# Side-chain changes in a minibinder against serine acetyltransferase

The target was serine acetyltransferase from Pseudomonadota, an enzyme of cysteine biosynthesis; the sequence used may represent one domain of it. The site was a strand and its neighbouring loops near the C-terminus.

Target sequence: MLELIRHYQKQDPVRPTILEVILVYAGFHAVILHRISHFLWVHKLRLLARILAHIARFITGIEIHPAARIGKNLFIDHGMGIVIGETTIIGNNVTLFHQVTLGGSGNPSGANRKRHPTIKDNVIIGTGAKVLGNIVVYNNAKIAPNSVVLQDVPAYATYAPSPSRIAKYQDDYSI

Starting binder, 64 residues: SPPNPYIKFDGPPEKLIELLLEFKKEDEDAFKANMKMVLMNIKYGSEEDQKEYREVLEEFLKLQ

In the starting model, the binder's first strand paired with the target backbone at Thr158 and Ala160, and its second helix lay against target Tyr138 and Pro154. All structures and binding outcomes here were computed, not measured. Each round was compared with the parent sequence, the best design up to that point. Residues numbered up to 64 belong to the binder, and those above 130 to the target.

## Round 1: Phe9 to Leu

When Phe9 was changed to Leu, predicted binding fell sharply. In the parent sequence, this strand residue packed against target Tyr156, whereas the variant could not be placed reliably on the target. Leucine is hydrophobic but lacks a broad, flat ring, which may have been needed against the tyrosine.

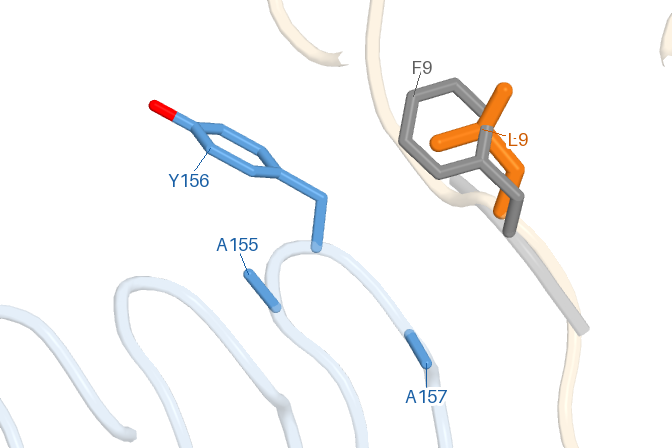
Phe9 to Leu near target Ala155, Tyr156 and Ala157, with the old side chain in gray, the new one in orange and target residues in blue. Each close-up shows one of several predicted models, with close polar atoms joined by dashes; a bond that most other predictions lack is treated as absent in the text.

## Round 2: Lys8 to Met and Asn34 to Ile

With Lys8 changed to Met and Asn34 to Ile, binding was predicted to go down. Met8 kept the strand's backbone hydrogen bond with target Thr158. On the second helix, Ile34 still packed on Pro154 but could not replace the asparagine's hydrogen bond to the Ala155 backbone. Binder Asp10 also stopped packing on Tyr156 and Ala157. Either change could have been responsible.

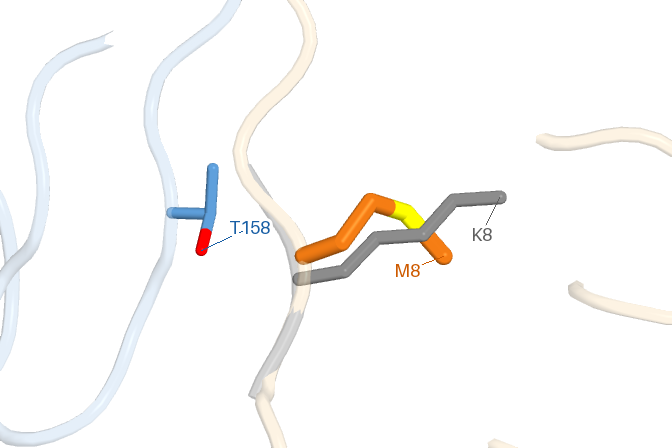
Lys8 to Met beside target Thr158.

## Round 3: Ser1 to Gln

After Ser1 was changed to Gln, the modelled interface was plausibly as stable as before. Neither residue made lasting contact with the target from the binder's N-terminus, so the longer side chain apparently had nothing to engage.

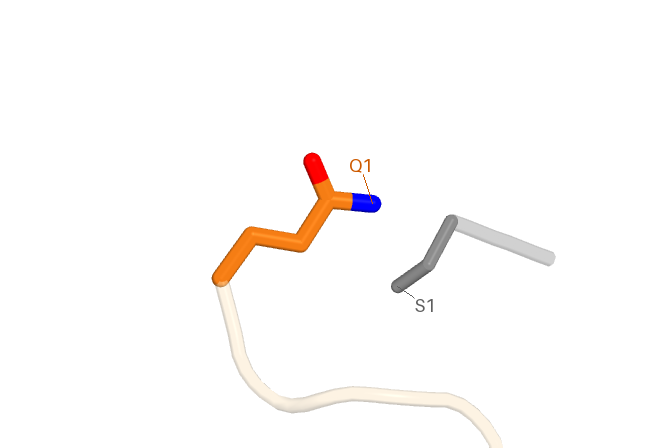
Ser1 to Gln, with the old binder superposed on the new pose and no target residue near enough to draw.

## Round 4: Met37 to Arg

In the modelling, changing Met37 to Arg appeared to compromise binding severely. The methionine, on the second helix, had packed against target Pro154; with arginine, no dependable binding arrangement emerged. A charged group was probably a poor partner for the nonpolar proline ring.

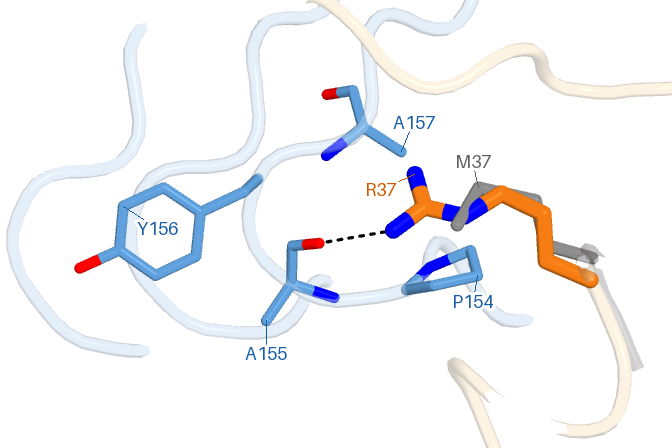
Met37 to Arg near target Pro154, Ala155, Tyr156 and Ala157.

## Round 5: Asp29 to Arg

Predicted binding by the Asp29 to Arg variant surpassed that of the parent sequence. The aspartate, on the second helix, had only grazed target Tyr138. Arginine formed a salt bridge with Asp152, packed on Val136 and hydrogen-bonded to the Asn134 backbone. Its length and positive charge seemed to suit these loops.

Elsewhere, binder Lys15 gained packing on Tyr156, the Ala30 backbone bonded to Tyr138, and Asp10 bonded to the Thr158 backbone, while Ala33 lost its packing on Tyr138. Arg29 was carried forward.

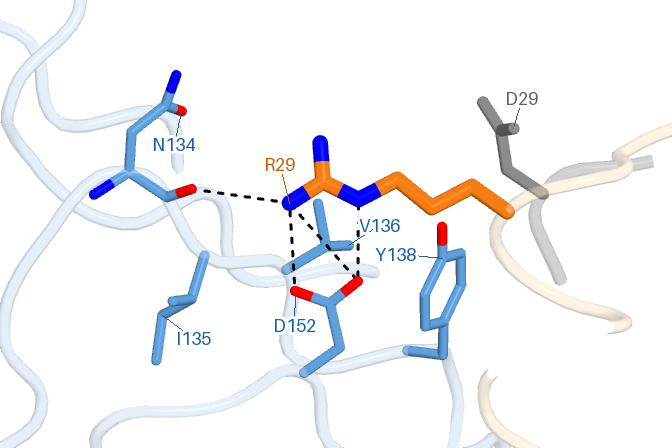
Asp29 to Arg among target Asn134, Ile135, Val136, Tyr138 and Asp152.

## Round 6: Pro5 to Phe

When Pro5 was changed to Phe, predicted binding rose markedly. Proline had packed only on target Tyr159. Phenylalanine packed on Gln151 as well, and its backbone hydrogen-bonded to Ser162. Binder Asn4 also paired with the Ser162 backbone, and Tyr6 shifted its packing from Pro163 to Ala160 and Pro161. The bonds from Asp10 to the Thr158 backbone and from Asn34 to the Ala155 backbone were lost.

Proline has no backbone NH and restricts strand geometry, so the gain may have reflected both its removal and the added ring. Phe5 entered the parent sequence.

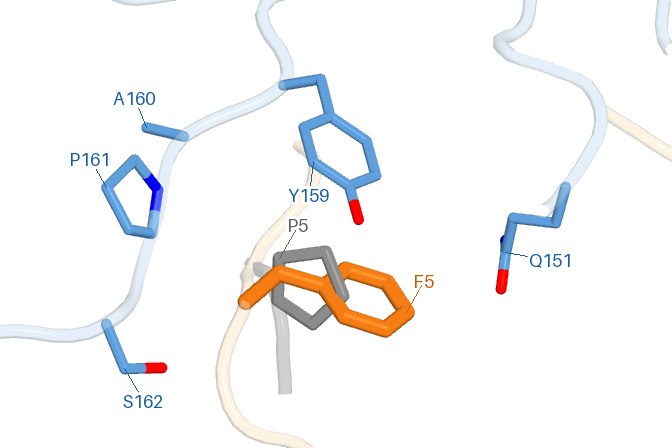
Pro5 to Phe near target Gln151, Tyr159, Ala160, Pro161 and Ser162.

## Round 7: Asn4 to Ser

With Asn4 changed to Ser, binding was predicted to stay flat. This loop residue bonded to target Ser162 through its backbone, which serine did equally. An added hydrogen bond from the binder's Pro3 backbone to Ser162 brought no clear benefit, and the change was not kept.

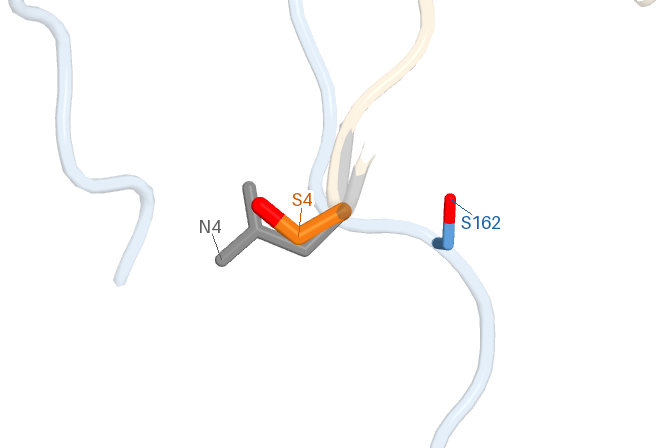
Asn4 to Ser beside target Ser162.

## Round 8: Phe5 to Ala and Asn34 to Met

After Phe5 was changed to Ala and Asn34 to Met, the modelled interface was plausibly no more or less stable. Ala5 lost target Gln151 but retained the Tyr159 packing and the backbone bond to Ser162. Met34 extended its position's packing from Pro154 to Ala155. Binder Asp10 gained a salt bridge with Lys142, and the Pro3 backbone bonded to Ser162. Gains may have offset a loss, but in this combination a ring at position 5 was dispensable. The parent sequence stood.

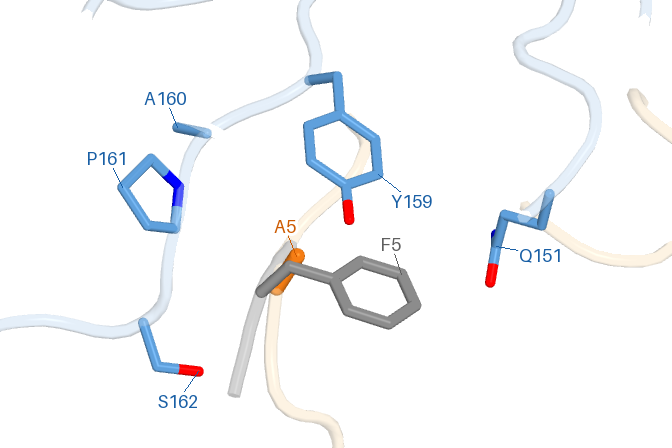
Phe5 to Ala near target Gln151, Tyr159, Ala160, Pro161 and Ser162.

## Round 9: Phe23 to Glu and Asn34 to Tyr

In the modelling, changing Phe23 to Glu and Asn34 to Tyr appeared to boost binding. Phe23, on the first helix, had packed on target Ala155, whereas Glu23 made no persistent contact. Tyr34 kept the Pro154 packing, took up packing on Ala155 and hydrogen-bonded to its backbone. Binder Asp10 formed a salt bridge with Lys142, and Lys36 packed on Gln151.

Tyrosine's ring and hydroxyl plausibly suited a nonpolar patch with an exposed backbone, although neither change was tested alone. Both were carried forward.

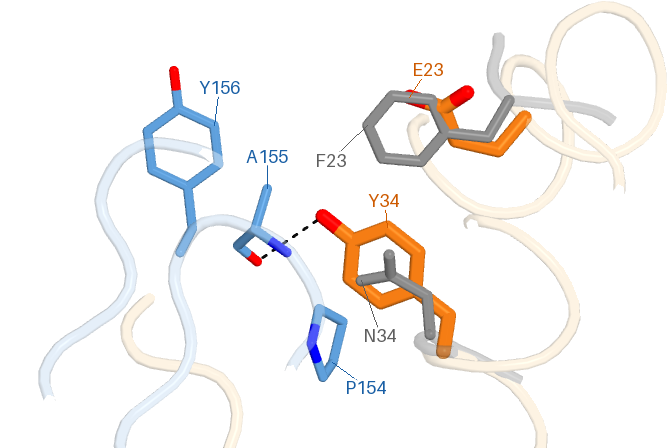
Asn34 to Tyr and Phe23 to Glu near target Pro154, Ala155 and Tyr156.

## Round 10: Phe9 to Tyr

Predicted binding by the Phe9 to Tyr variant resembled that of the parent sequence. Both rings packed on target Tyr156, and the hydroxyl added no contact. Taken with the leucine result, this suggested a preference for an aromatic side chain. Phe9 was retained.

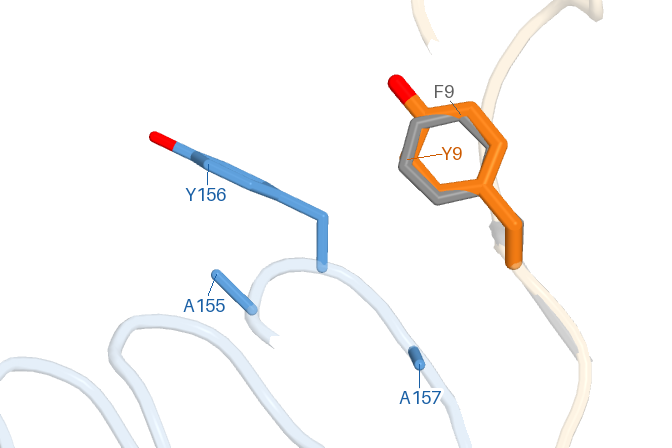
Phe9 to Tyr near target Ala155, Tyr156 and Ala157.

## Round 11: Asn4 to Asp

When Asn4 was changed to Asp, predicted binding stayed put. The backbone hydrogen bond with target Ser162 survived the added negative charge. As with serine, the side chain seemed to matter little, and Asn4 remained.

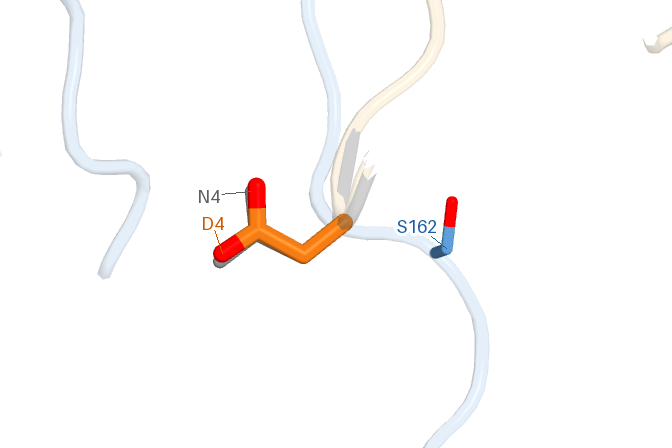
Asn4 to Asp beside target Ser162.

## Round 12: Phe5 to Leu

With Phe5 changed to Leu, binding was predicted to decline. Leucine preserved the packing on target Tyr159 and the backbone bond to Ser162, but no longer reached Gln151. That loss may have contributed. Alanine had lost the same contact without a net penalty, though only alongside Met34 and in an earlier parent sequence.

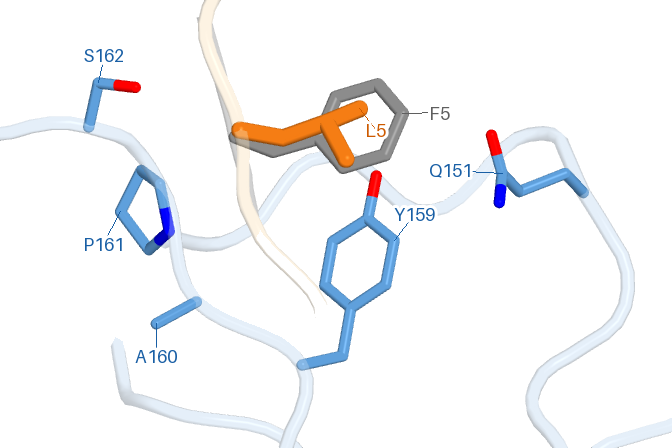
Phe5 to Leu near target Gln151, Tyr159, Ala160, Pro161 and Ser162.

## Round 13: Phe5 to Tyr

After Phe5 was changed to Tyr, the modelled interface was plausibly about as stable as before. Tyrosine kept the contacts with target Gln151, Tyr159 and Ser162 and added a hydrogen bond to Gln151, while binder Arg29 gained packing on Asp152. The new bond may have done little more than replace one with water. Phe5 stayed.

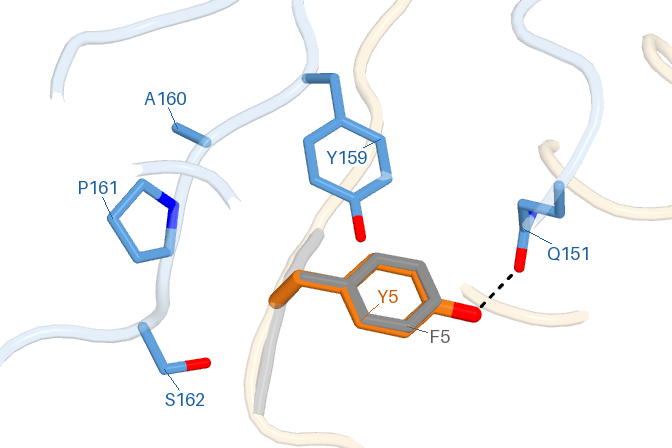
Phe5 to Tyr near target Gln151, Tyr159, Ala160, Pro161 and Ser162.

## Round 14: Met37 to Lys

In the modelling, changing Met37 to Lys appeared to weaken binding greatly. Where methionine had rested on target Pro154, lysine left the binder without a well-defined placement. Lysine is also long and flexible, so, as with arginine, the likely difficulty was bringing a charge onto a nonpolar surface.

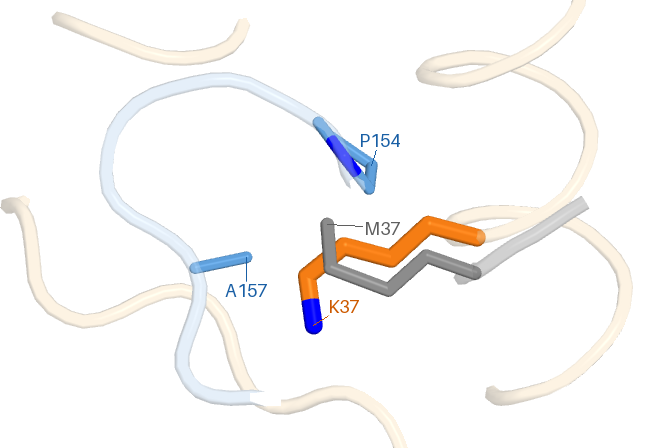
Met37 to Lys near target Pro154 and Ala157.

## Round 15: Arg29 to Asp and Tyr34 to Leu

Predicted binding by the variant with Arg29 changed to Asp and Tyr34 to Leu was similar to that of the parent sequence. Asp29 gave up target Asn134, Val136 and Asp152 and only brushed Tyr138. Leu34 kept Pro154 but lost Ala155. Binder Lys36 lost Gln151 and Tyr6 stopped packing on Ser162, while Ala33 regained Tyr138.

The contacts did not explain why so many losses cost so little. Neither change was adopted, but the result showed that Arg29 and Tyr34 were not essential in this setting.

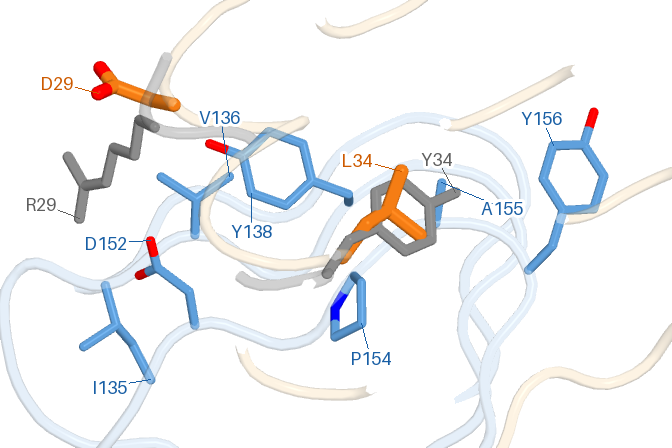
Arg29 to Asp and Tyr34 to Leu among target Ile135, Val136, Tyr138, Asp152, Pro154, Ala155 and Tyr156.

## Round 16: Asn4 to Asp and Ala30 to Glu

When Asn4 was changed to Asp and Ala30 to Glu, predicted binding held level. Asp4 again kept the backbone bond with target Ser162. On the second helix, Glu30 still packed on Tyr138 and lost its backbone bond to that residue, but reached Pro154 and hydrogen-bonded to the Ala155 backbone. Binder Tyr6 lost packing on Ser162, and Ile7 on Pro154. The exchanges appeared to balance, and the parent sequence was unchanged.

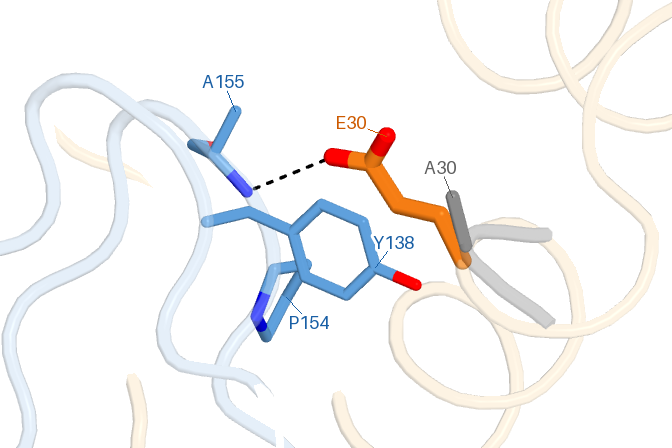
Ala30 to Glu near target Tyr138, Pro154 and Ala155.

## Round 17: Phe5 to Tyr and Ala33 to Val

With Phe5 changed to Tyr and Ala33 to Val, binding was predicted to drop. Tyr5 made the same contacts as phenylalanine. Val33 touched target Asp152 and Val153 as well as Pro154, where alanine had packed. However, binder Arg29 lost Asn134 and Val136, and the Ala30 backbone lost its bond to Tyr138.

Tyr5 alone had been neutral in this parent sequence, which pointed to Val33. Its branched side chain, less favorable in a helix, may have crowded the interface and shifted its neighbours.

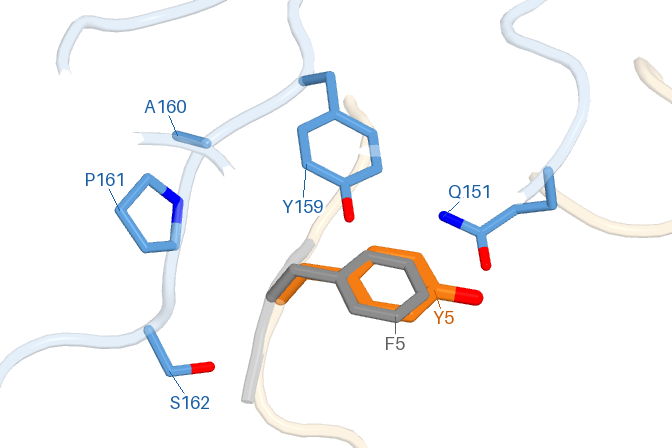
Phe5 to Tyr near target Gln151, Tyr159, Ala160, Pro161 and Ser162.

## The resulting design

The best design came from round 9 and combined Pro5 to Phe, Phe23 to Glu, Asp29 to Arg and Asn34 to Tyr. Its predicted binding was far better than that of the starting binder, and its interface was modelled with confidence.

Final binder sequence: SPPNFYIKFDGPPEKLIELLLEEKKEDERAFKAYMKMVLMNIKYGSEEDQKEYREVLEEFLKLQ

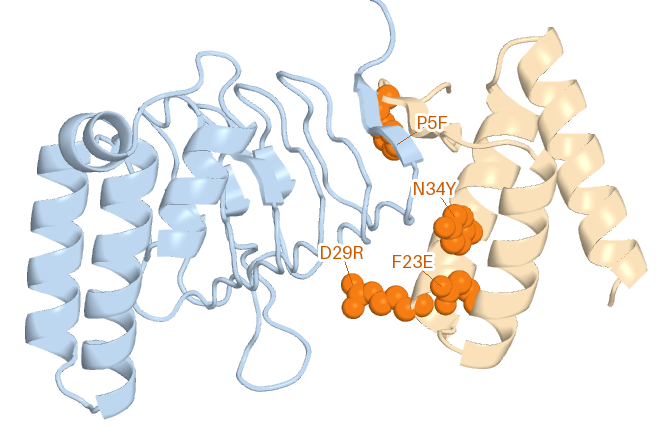
The final complex, with the target in pale blue, the binder in pale orange and side chains that differ from the start as orange spheres.

## What the target wants from a binder

The predictions favored backbone pairing from binder positions 4, 6, 8 and 10 to target Ser162, Ala160, Thr158 and Tyr156. Along this stretch, they preferred Phe or Tyr at position 9 against Tyr156, and at position 5 against Gln151 and Tyr159, although Ala5 was tolerated alongside Met34. Ile7 on Pro154 and Tyr159, and Asp10 with its salt bridge to Lys142, also carried the interface but were never varied. Positions 1 and 4 accepted the polar replacements tried.

On the second helix, the models favored nonpolar Met37 and small Ala33 against target Pro154. Arg29 toward Asp152 and Tyr34 over Pro154 and Ala155, the latter introduced with Glu23, featured in predicted gains, though replacing both cost little. The predictions argued most strongly against a positive charge at position 37, leucine at 9 and proline at 5, and more moderately against leucine at 5 and, probably, valine at 33.